Shaping a nanobody to the helices of prefoldin subunit beta

A glutamate stood out along a leucine-rich helix of the target, prefoldin subunit beta from Aquificota, placing a negative charge beside a hydrophobic surface. The binder was a nanobody, and both chains were numbered sequentially. All structures and binding outcomes were computed, and none was measured in the laboratory.

Target sequence: MNNQPTLSESLVLQLQLVRAELEQLERVKEFLKKLEPGRKIYINLGEVMAESNYLEAMQYLEEKEKELRALLLELESKVSASQFKV

Starting nanobody: QVQLQESGGGLVQAGGSLRLTCALSERPSSSSALGWFRQPPGKEREFVASLLIRGGTTHYTDSVKGRFTISRDNAENTLYLQMNSLKTEDTAVYYCAALRLSLGGGLYVDDYWGQGTQVTVSS

The first step changed S to V at position 31 and S to Q at 32, in CDR1. S31 had hydrogen-bonded to target E21, while S32 grazed target L17. The variant was predicted to fall far below the starting design and had no reliable placement. Valine lacks a hydroxyl to offer the glutamate, which may have contributed.

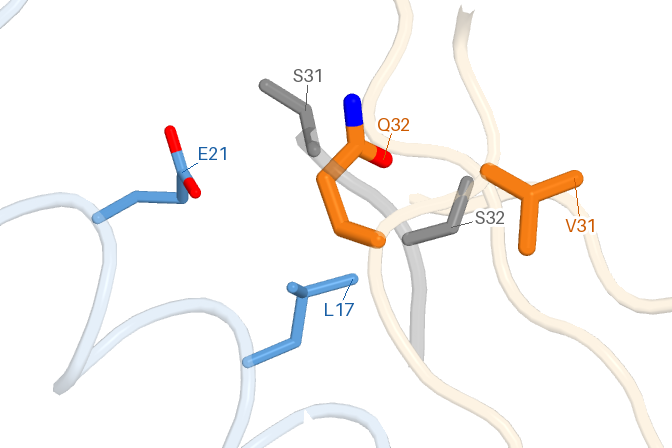
S to V at 31 and S to Q at 32, overlaid on the earlier pose near L17 and E21, with old side chains gray, new ones orange and target residues blue. Each close-up shows one of several predicted models, with close polar atoms joined by dashes; the text follows the consensus of the predictions, so the two can differ.

The second step changed A to Y at position 33, R to H at 54 and L to V at 103. A33 had rested on target L13 and L17, R54 formed a salt bridge with target E21, and L103 contacted target K64 and L68. Computed affinity declined sharply, leaving the binding mode uncertain. Crowding at 33 and loss of charge at 54 were both plausible causes.

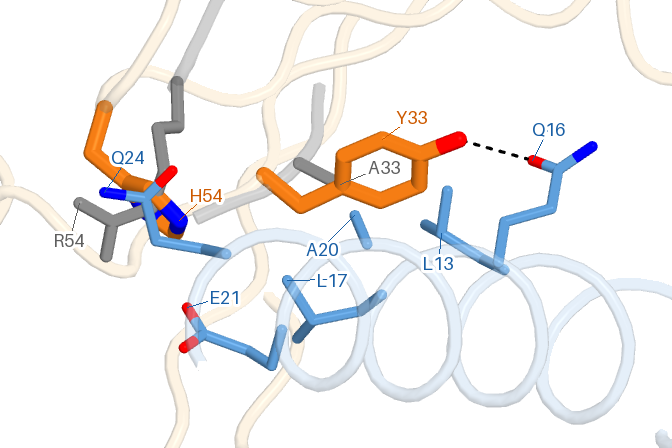
R to H at 54 and A to Y at 33, near target L13, L17 and E21.

The third step changed L to T at position 52, which lay against target Q16, and L to I at 107, which met target E67, L68 and L71. The variant was expected to lose much affinity. No dependable pose emerged to show which change mattered.

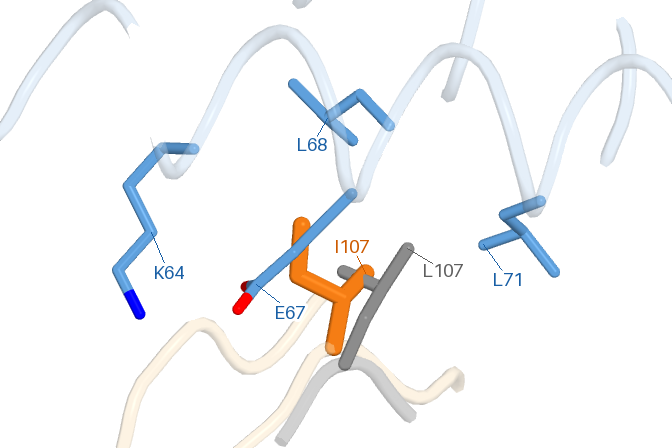
L to I at 107, near target E67, L68 and L71.

The fourth step changed S to M at position 50 and L to N at 101. S50 had hydrogen-bonded to target Q16, and L101 covered target L17 and E21. A large loss in affinity was predicted, with no settled pose. Removing both a hydroxyl and a hydrophobic contact may have been responsible.

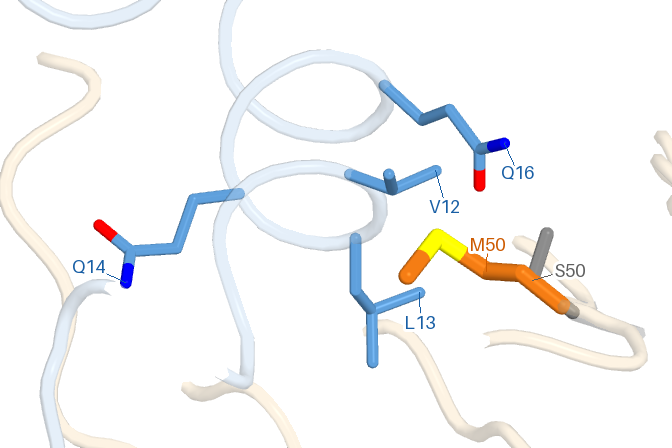
S to M at 50, overlaid on the earlier pose near target L13 and Q16.

The fifth step changed S to K at position 30 and G to P at 35, which had brushed target E21 and L13, respectively. The modelled complex seemed more loosely bound, and its arrangement was uncertain. Proline may have distorted the strand at 35.

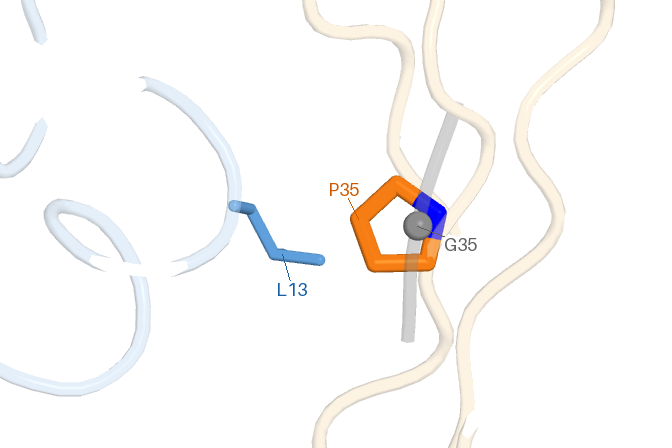
G to P at 35, beside target L13.

The sixth step changed S to N at position 31, a partner of target E21, and L to H at 99, which sat on target L13 and Q14. This form was predicted to perform far worse and could not be placed reliably. Polar histidine may have suited the leucine surface poorly.

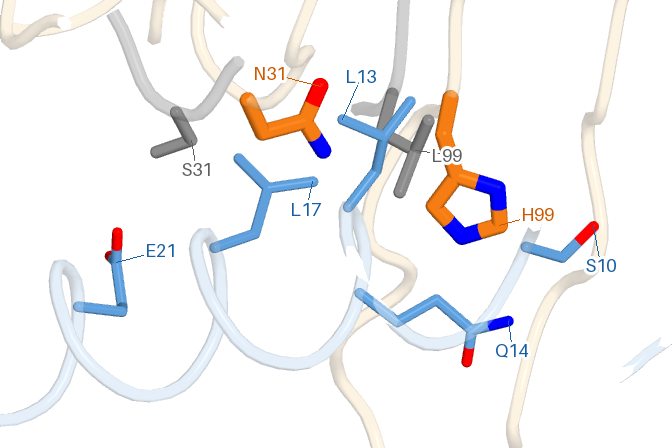
L to H at 99 and S to N at 31, near target L13, Q14 and E21.

The seventh step changed L to V at position 107 and D to E at 111, in CDR3. L107 had met target E67, L68 and L71, while D111 scarcely reached target T6 and S10. The variant was predicted to outperform the starting design, and both changes were kept. V107 gave up target L71, but E111 hydrogen-bonded to target S10 and Q14, probably helped by its greater length.

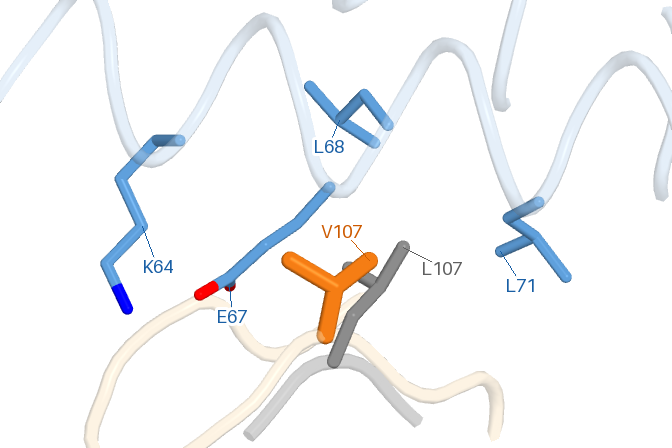
L to V at 107, near target E67, L68 and L71.

The eighth step changed L to V at position 99, G to L at 105 and G to S at 106. L99 had covered target L13 and Q14, and both glycines skimmed target K64. Computed affinity improved over the best design so far, and all three were carried forward. V99 also reached target L17, while L105 lay against target L45 and hydrogen-bonded to target K64 through its backbone. S106 stayed peripheral. Added hydrophobic contact probably helped, although E111 lost its bond to target Q14.

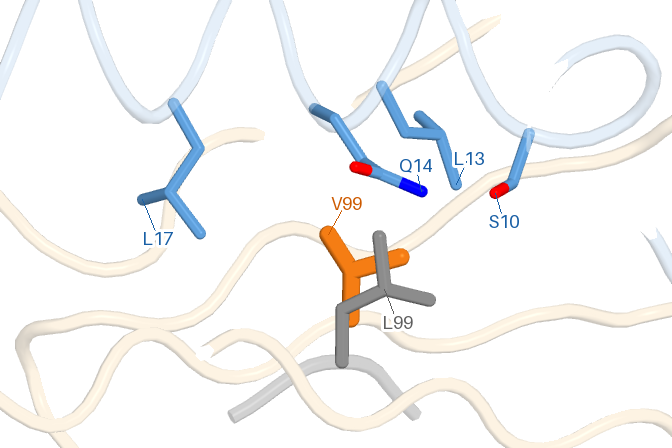
L to V at 99, near target L13, Q14 and L17.

The ninth step changed G to W at position 35, at the edge of target L13, and R to Y at 54, which paired with target E21. The variant was expected to lose much affinity. W35 pressed on target E9 and L13, and Y54 touched target Q24 without a salt bridge. Binder R45, F47 and S50 lost contacts with target E9, V12 and Q16, suggesting that tryptophan had displaced the helix.

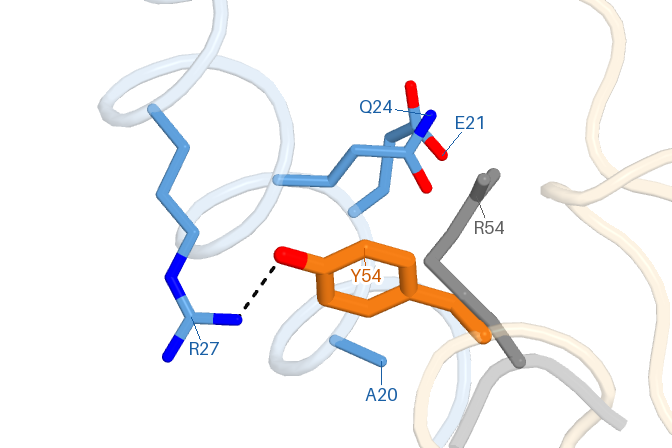
R to Y at 54, near target E21, Q24 and R27.

The tenth step changed S to N at position 32, R to Y at 54 and L to R at 103. S32 had grazed target L17, R54 paired with target E21, and L103 contacted target K64 and L68. A large loss in affinity was predicted. N32 remained marginal, R103 only brushed target N44 and G46, and both Y54 and binder S31 lacked a bond to target E21. Leaving that carboxylate without these partners was probably costly.

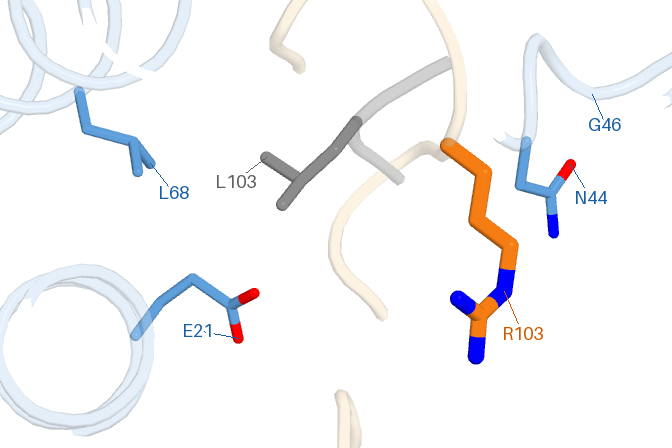
L to R at 103, near target N44, G46 and L68.

The eleventh step changed H to R at position 59, against target Q16, and L to F at 105, against target L45 and K64. The modelled complex seemed about as tightly bound, and neither change was adopted. The contacts persisted, suggesting some tolerance at both positions.

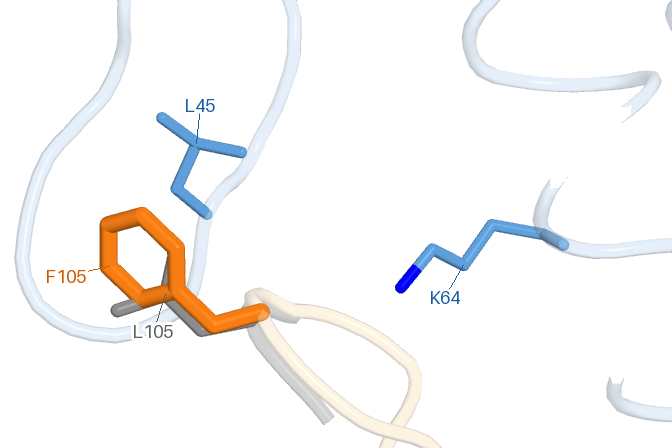
L to F at 105, near target L45 and K64.

The twelfth step changed G to D at position 35, which skirted target L13, and V to M at 99, which covered target L13, Q14 and L17. This form was predicted to perform far worse, with no trustworthy pose. Burying a charge beside leucine could have been unfavorable, as could the longer methionine.

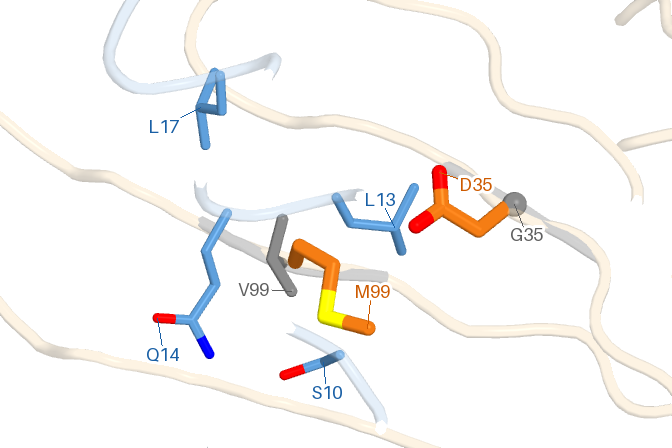
V to M at 99 and G to D at 35, overlaid on the earlier pose near target L13 and L17.

The thirteenth step changed L to Y at position 34, R to K at 100 and G to R at 104. L34 and R100 had grazed target L13 and L17, respectively, while the G104 backbone hydrogen-bonded to target Y60 and K64. The variant was predicted to underperform the best design so far. Y34 and K100 stayed marginal. R104 met target G46 but lost the bond to target Y60, and binder L105 left target L45, perhaps because the loop needed glycine's flexibility.

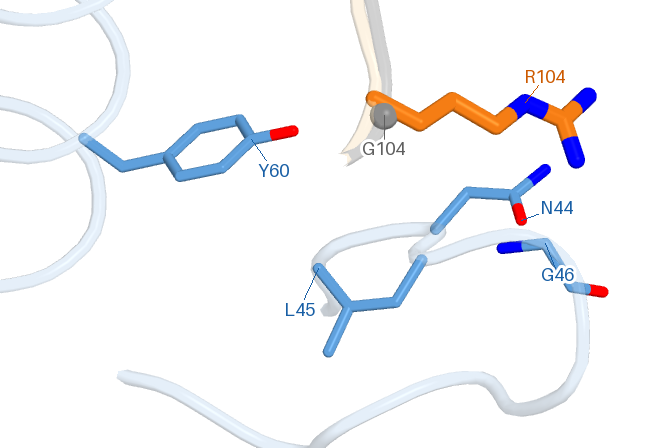
G to R at 104, near target L45, G46 and Y60.

The fourteenth step changed Y to K at position 108, which had no lasting target contact, and V to L at 109, which touched target Q14. Computed affinity improved, and both changes were retained. K108 remained free of the target, whereas L109 extended to target V18 and L71. Leucine's reach across both helices was the likelier explanation, although it was not tested alone.

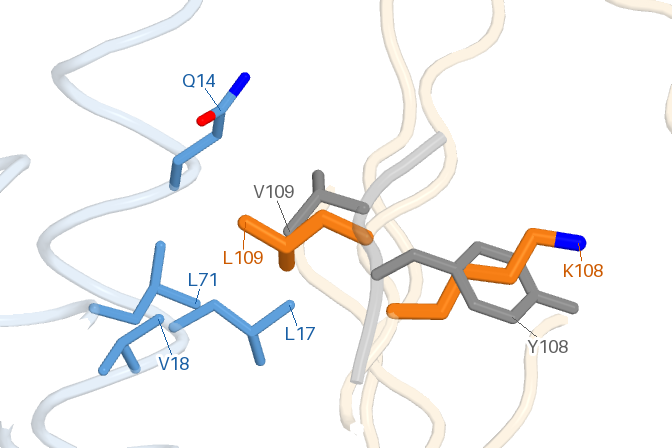
V to L at 109 and Y to K at 108, near target Q14, V18 and L71.

The fifteenth step changed V to F at position 99, on target L13, Q14 and L17, and L to D at 103, on target K64. The variant was expected to lose much affinity. F99 exchanged target L17 for S10, D103 made only glancing contacts, and binder L105, L109 and E111 lost interactions. The ring may have been too bulky, and aspartate formed no salt bridge with the nearby lysine.

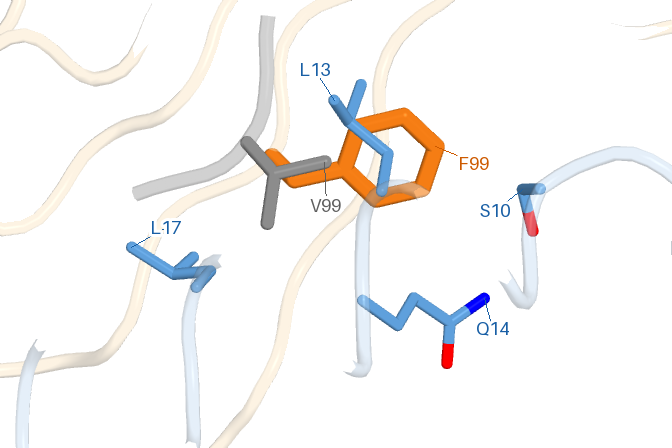
V to F at 99, near target S10, L13, Q14 and L17.

The sixteenth step changed G to N at position 35, beside target L13, and R to P at 54, the partner of target E21. A large loss in affinity was predicted. N35 pressed on target L13, P54 had no stable contact, and binder F37, F47 and S50 lost interactions. Crowding and the missing salt bridge probably both contributed.

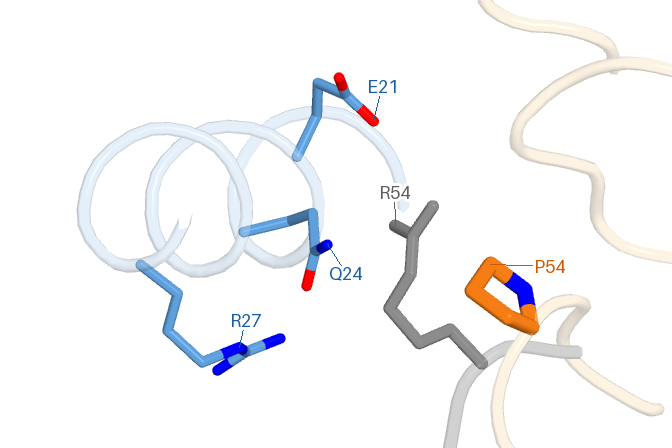
R to P at 54, near target E21, Q24 and R27.

The best design overall came from the fourteenth step and combined V99, L105, S106, V107, K108, L109 and E111, all in CDR3. It was predicted to bind far better than the start, with a confidently modelled interface.

Final nanobody: QVQLQESGGGLVQAGGSLRLTCALSERPSSSSALGWFRQPPGKEREFVASLLIRGGTTHYTDSVKGRFTISRDNAENTLYLQMNSLKTEDTAVYYCAAVRLSLGLSVKLDEYWGQGTQVTVSS

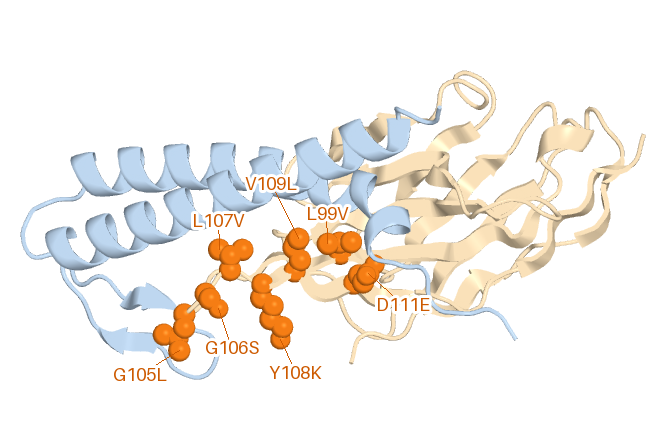
The final complex, with the target pale blue, the binder pale orange and the changed side chains as orange spheres.

Because changes came in groups, individual preferences remained inferences. The predictions favored compact hydrophobic residues at binder positions 33 and 99 over target L13 and L17, leucines at 101 and 109 around target V18, and leucine or phenylalanine at 105 against target L45. Around this core, they favored binder R54 and S31 facing target E21, S50 facing target Q16, R45 facing target E9, and E111 facing target S10. They disfavored variants that replaced binder R54, L103, G35 or G104, or put a longer or aromatic side chain at 99.